The binder covers a mostly β-strand surface of a phage tail protein from Enterococcus, where exposed phenylalanine and isoleucine side chains lie among serines and acidic residues. It is a nanobody, and in the starting model its CDR2 lay across the strands, with CDR1, CDR3 and part of the framework contributing alongside. Every structure and verdict here comes from computation, and no affinity was measured.

Target sequence: MTLSPKNSAAVAGTAGSRQLAANVLPEKATNKKVFFSIEPVTEGLAVSESGLISWTESVPAGTYTTSCITEDGSFADSNTLTLSEPEG

Starting nanobody, the first lead: QVQLQESGGGLVQAGGSLRLSCAASGTGFNIILMGWYRQAPGKERELVAGILGRVKPIYADSVKGRFTISRDNAKNTVYLQMNSLKPEDTAVYYCAVNVRINEDEDDHEMYWGQGTQVTVSS

Here is the predicted structure of the unmutated complex.
């Protein structure tokens, strides 16, 4: 299993989202659910069960890590979301 | 280096309860998962329950509603409360930590405890 993209970037101060894709290779083609968690825990920042990262305008600039693991625990990966400081 | 200290296994009648604990030391890296896997004879090792990142509990479908995982972040310790145990839960239970060593190179290491036997008699 691999997570794509491994890095995402956007500008803080505006709501946004990024869809992550968890690619489970054919060798384990049984339907394996993937769990997601994003940290640090921040009001307005979440990741859905389908890998959609979402944030509101209140989420500060910084780096946020989404961790994922297959339901059977065999494969793990992560994404880093960087929200940069807005100009101004 | 990561070291894991497990405790809490044993023999129990079906319907009974056990509590496992695992303390980790030497975790200077980013933890992706800390939790419990199990392996029954002739089967592959499977995730039972874990804390994904630092806060999110996850469970295998076979144990949802019966097992509860918790973590004491100050002590770097996870606990697995196992209720309503069934003979099918019989396995060696391993504490495990999956850590990301290098963000850009996607280097992950899995550290395992020595395992503790859980036996559920009918």

Numbering runs sequentially along each chain, without an antibody scheme. Residues belong to the binder unless marked as the target's.

## Candidate 1

I32V and L33M, both in CDR1, left the predicted binding essentially unchanged, so the starting design stayed. I32 had only grazed target S67, C68 and A76, and the shorter valine grazed just A76. Methionine rested against target I69 as leucine had, preserving that hydrophobic contact.

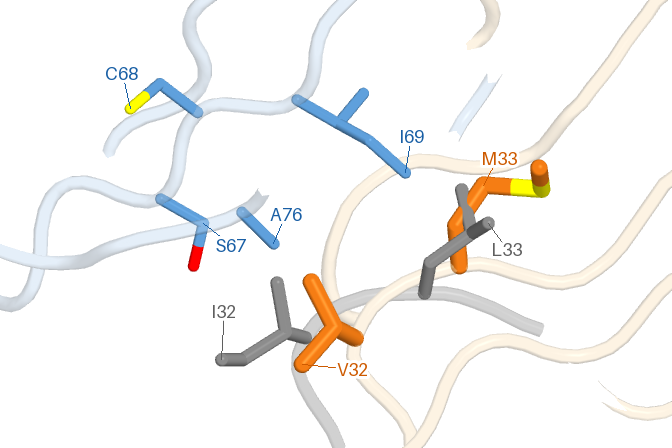
I32V and L33M near target S67, C68, I69 and A76, with old side chains gray, new ones orange and target residues blue. Here and below, any dashes link polar atoms that lie close in one sampled model; the discussion ignores those that don't recur across predictions.

## Candidate 2

With N30Y in CDR1 and K56R in CDR2, the design was far more likely to bind, by the model, and became the current lead. N30 had made no stable contact, whereas tyrosine hydrogen-bonded to target E39 and S67 and lay against E39 and T65. Arginine kept lysine's contact with target S37 and its bond to the target F36 backbone, adding packing on target F35 and a salt bridge to target E49. R54 and V55 lost backbone bonds to target E39. Both larger side chains reached new partners, so either could have driven the gain.

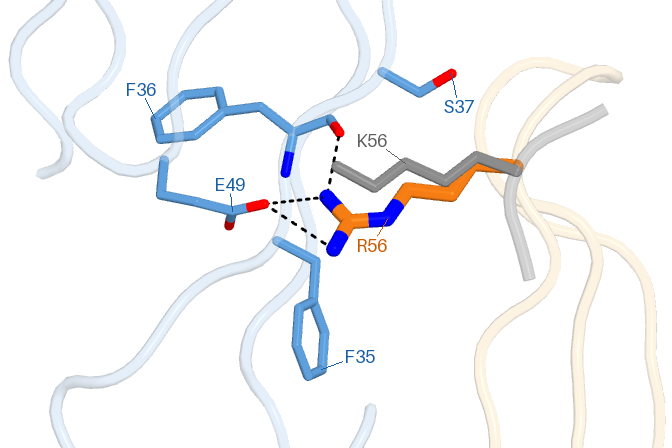
K56R beside target F35, F36, S37 and E49.

## Candidate 3

The predicted effect of L52Y and G53A in CDR2 was strongly negative. L52 had nestled among target F35, F36, S37, S67, C68 and I69, with G53 just brushing target E39 and S67. The variant could not be placed reliably. Extra bulk at either position may have crowded a close fit.

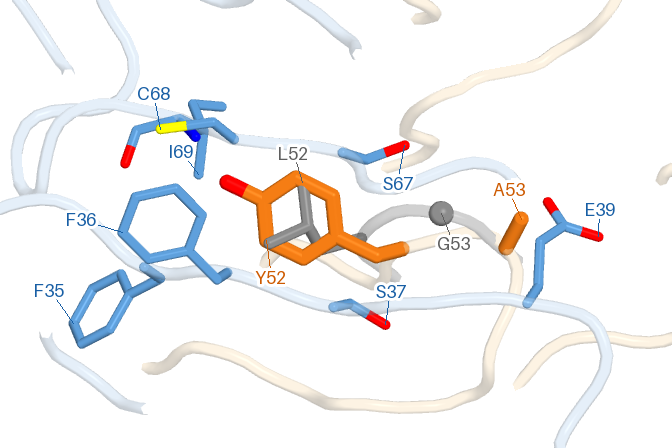
L52Y and G53A laid onto the earlier pose, near target F35, S37, E39, S67 and I69.

## Candidate 4

L33W in CDR1 and R54I in CDR2 made binding much less likely, by the model. Tryptophan still met target I69 and also reached target G73. Isoleucine kept contact with target E39, exchanging arginine's salt bridge for a backbone hydrogen bond. Meanwhile Y30 lost its hold on target E39 and T65, and framework Y37 picked up target D72, suggesting that the large indole had shifted the binder.

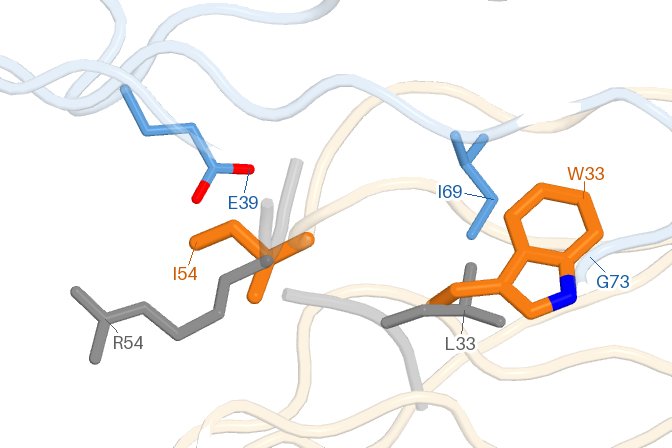
L33W and R54I with target E39, I69 and G73.

## Candidate 5

Y30R in CDR1, paired with R100S in CDR3, had a large negative effect on the prediction. Arginine at 30 gave up tyrosine's contacts with target E39, T65 and S67 and bonded instead to target S78, formerly R100's partner. S100 made no lasting contact, and I32 came away from target A76 and D77. Two loops had lost footholds together, so neither change can be singled out.

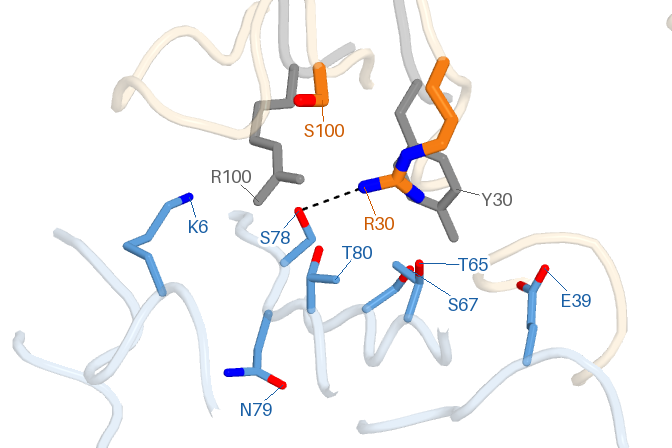
Y30R and R100S among target E39, T65, S67 and S78.

## Candidate 6

E103Q and H108N in CDR3 produced a design more likely to bind, by the model, and both were carried forward. E103 had only skimmed the surface. Glutamine, whose amide can donate as well as accept hydrogen bonds, bonded to the target K6 and S78 backbone and the S78 and T80 side chains. N108 traded histidine's contact with target D77 for a bond to the target A76 backbone, and R100 left target S78 to pair with D77. Neutral amides plausibly suited this polar edge.

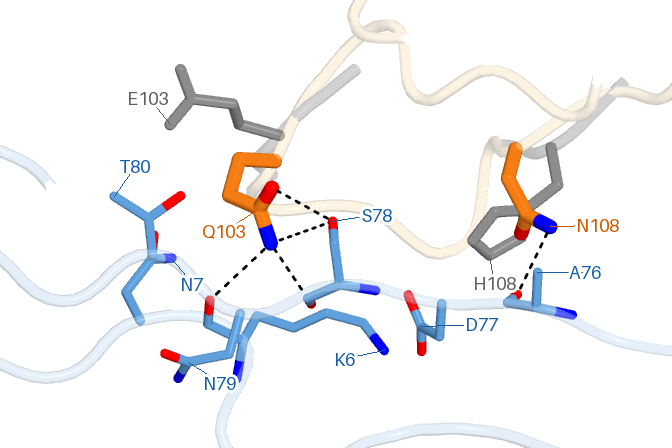
E103Q and H108N near target K6, A76, D77, S78 and T80.

## Candidate 7

By the model, L52I and G53N in CDR2 left the design far less likely to bind. The β-branched isoleucine retained target F35, S37, S67 and I69 but lost target F36, C68 and the backbone bond to S37. Asparagine added bonds to the target S37 and T65 backbone, while R54 stopped packing against target E39. The new hydrogen bonds apparently could not make up for a poorer fit.

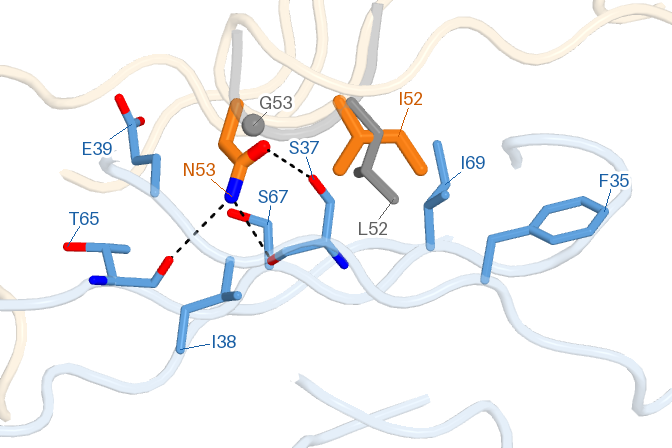
L52I and G53N against target F35, S37, E39, T65, S67 and I69.

## Candidate 8

I58L in CDR2 and Q103N in CDR3 were neutral in the prediction, and the current lead stood. Leucine covered target F35 as isoleucine had. The shorter asparagine replaced glutamine's network with a backbone bond to target N7, while R100 regained target S78. That network therefore seemed dispensable, at least in this pairing.

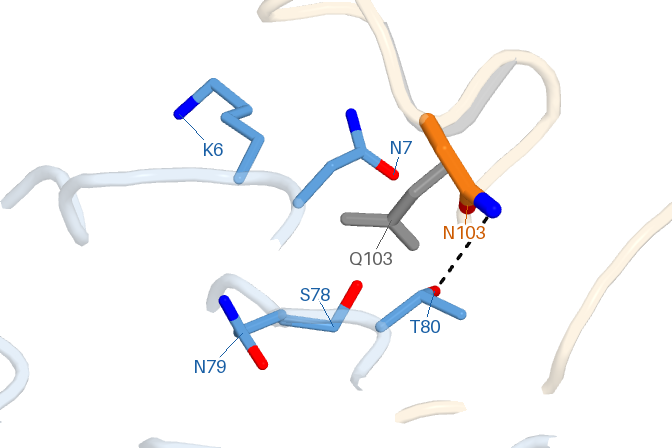
Q103N near target K6, N7, S78 and T80.

## Candidate 9

For G53E in CDR2 and D106A in CDR3, the predicted effect was heavily negative. No dependable complex emerged. Glutamate would put bulk and negative charge where glycine had sat beside target E39, and alanine could not keep D106's salt bridge to target K6. Either might have been costly.

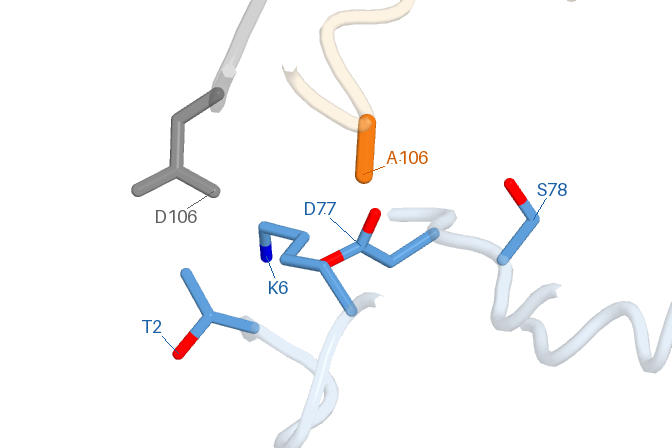
D106A laid onto the earlier pose, with target T2, K6, D77 and S78.

## Candidate 10

L52S and V55I, both in CDR2, sharply lowered the modelled likelihood of binding. The model found no convincing placement. V55 had rested on target V41, and isoleucine is a modest enlargement. The likelier cause was serine, too small and polar to fill leucine's place between target F35 and I69.

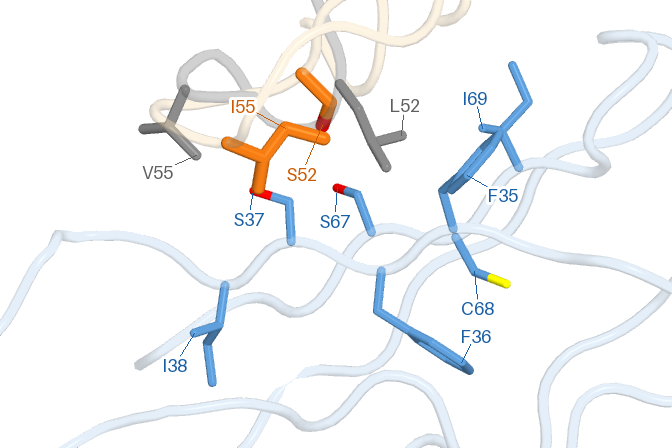
L52S and V55I laid onto the earlier pose, near target F35, S37, S67 and I69.

## Candidate 11

Q103R and D104G in CDR3 had a negative predicted effect. Neither new residue held on to the target, so Q103's bonds and D104's bond to target N7 disappeared, along with D106's salt bridge to target K6. The loop tip seemed to have let go, perhaps because it was now more flexible and more positive near that lysine.

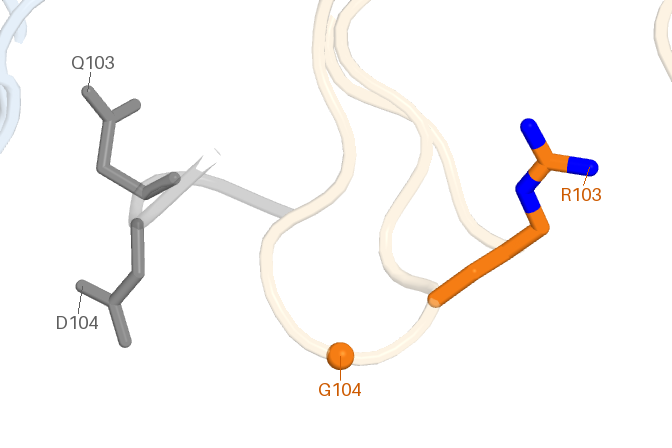
Q103R and D104G, with the old binder laid onto the new pose and no target residue close enough to draw.

## Candidate 12

Combining R56Y in CDR2 with Q103N in CDR3 made the design much less likely to bind, by the model. Tyrosine still lay on target F35 and S37 but lost the bond to the target F36 backbone and the salt bridge to target E49. N103 bonded to target N7 and T80. Since Q103N had been tolerated in candidate 8, the loss of arginine's polar contacts was the more probable cause.

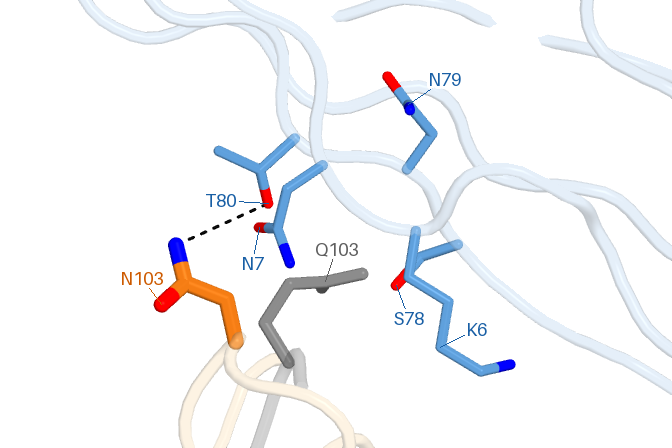
Q103N beside target K6, N7, S78 and T80.

## Candidate 13

The predicted effect of R54E in CDR2 and M110W in CDR3 was positive, and this design became the current lead. E54 gave up the salt bridge to target E39 but kept the packing and gained a backbone bond. Tryptophan lightly touched target G73 through A76, where methionine had grazed only G73. R100 recovered target S78, while Y30 lost target E39 and L52 its backbone bond to target S37. These contacts did not readily explain the gain, though they suggested that the salt bridge was expendable.

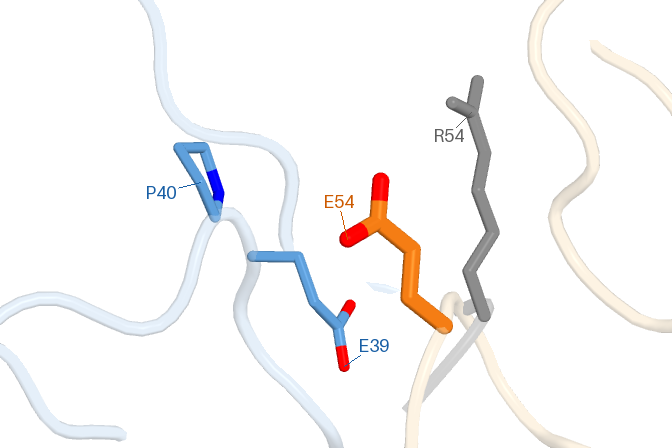
R54E next to target E39 and P40.

## Candidate 14

I32H in CDR1 and W110Q in CDR3 left binding far less likely, by the model. The complex had no trustworthy geometry. In the current lead, I32 packed against target S67, D77 and S78, while W110 made only glancing contact. A polar ring may have fitted isoleucine's space poorly, but losing tryptophan could also have mattered.

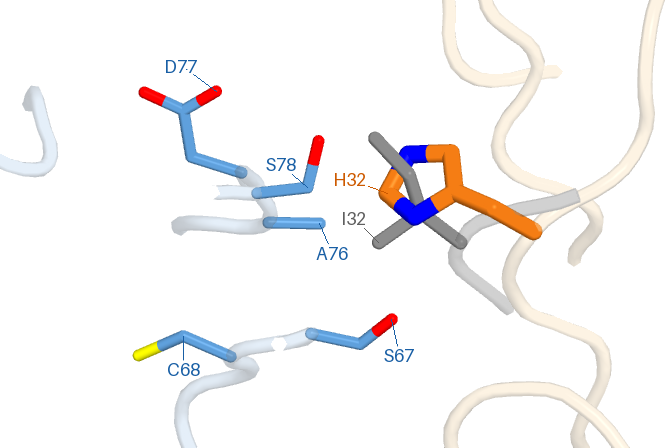
I32H near target S67, C68, A76, D77 and S78.

## Candidate 15

L52Y returned with R56N, also in CDR2, and the predicted effect was strongly negative. As in candidate 3, no reliable pose was found. Tyrosine was probably too large for leucine's site, and asparagine, short and uncharged, could not reproduce the salt bridge to target E49.

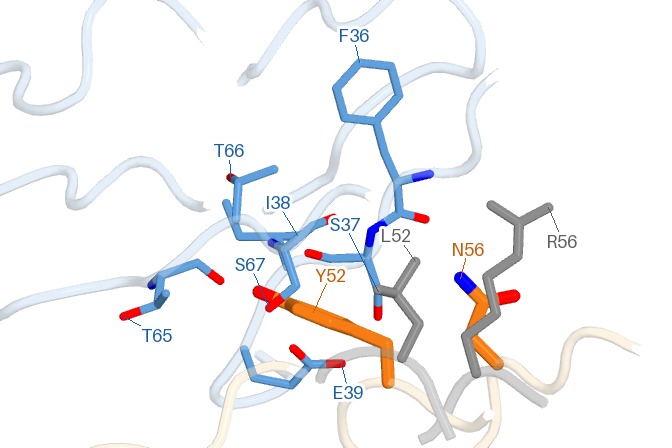
L52Y and R56N laid onto the earlier pose, near target F36, S37, E39 and S67.

## Candidate 16

With L33I in CDR1 and L52Q in CDR2, the design was far less likely to bind, by the model. Isoleucine maintained the contact with target I69. Glutamine abandoned target F35 and I69 for hydrogen bonds to target S37, S67 and the T65 backbone, and R56 lost target F36, S37 and E49. Polar bonds seemed a poor substitute for leucine's hydrophobic packing.

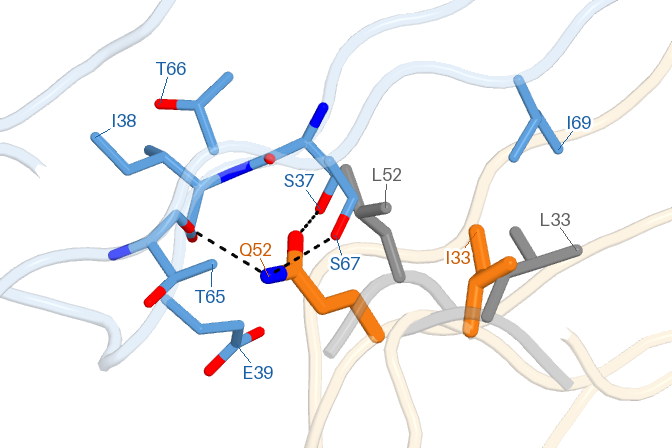
L52Q and L33I with target S37, E39, T65, S67 and I69, the old binder laid onto the new pose.

## What the target wants

Candidate 13 was the best design, carrying N30Y, R54E, K56R, E103Q, H108N and M110W. Its interface was confidently modelled, and it was predicted to be far more likely to bind than the start.

Final sequence: QVQLQESGGGLVQAGGSLRLSCAASGTGFYIILMGWYRQAPGKERELVAGILGEVRPIYADSVKGRFTISRDNAKNTVYLQMNSLKPEDTAVYYCAVNVRINQDEDDNEWYWGQGTQVTVSS

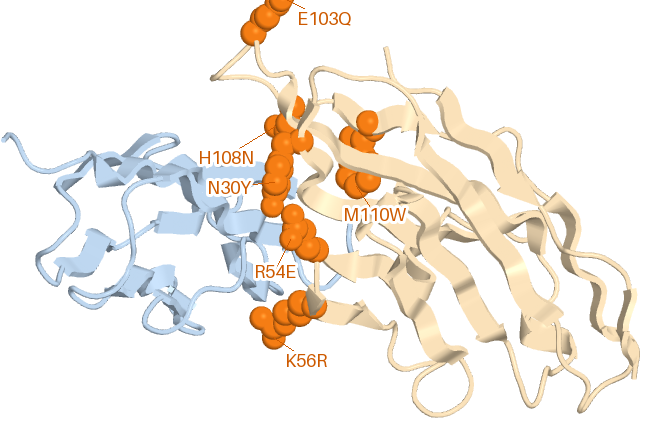
The final complex, with the target pale blue, the binder pale orange and side chains that differ from the start as orange spheres.

The predictions favored a hydrophobic center, with leucine at 52 between target F35 and I69, glycine next to it, and medium-sized nonpolar side chains at 32, 33 and 58. Around it, they favored arginine at 56 reaching target E49, tyrosine at 30 against target T65, and R100 engaging target D77 and S78. Framework Y37 and L47 covered the target loop at G73. Neutral amides suited 103 and 108, and position 54 needed no positive charge.

Every candidate that replaced L52, G53 or R56 fared far worse, although each carried a second change. The predictions therefore argue against adding bulk or polarity at the center, removing the charge at 56, or buying extra hydrogen bonds at the expense of close packing.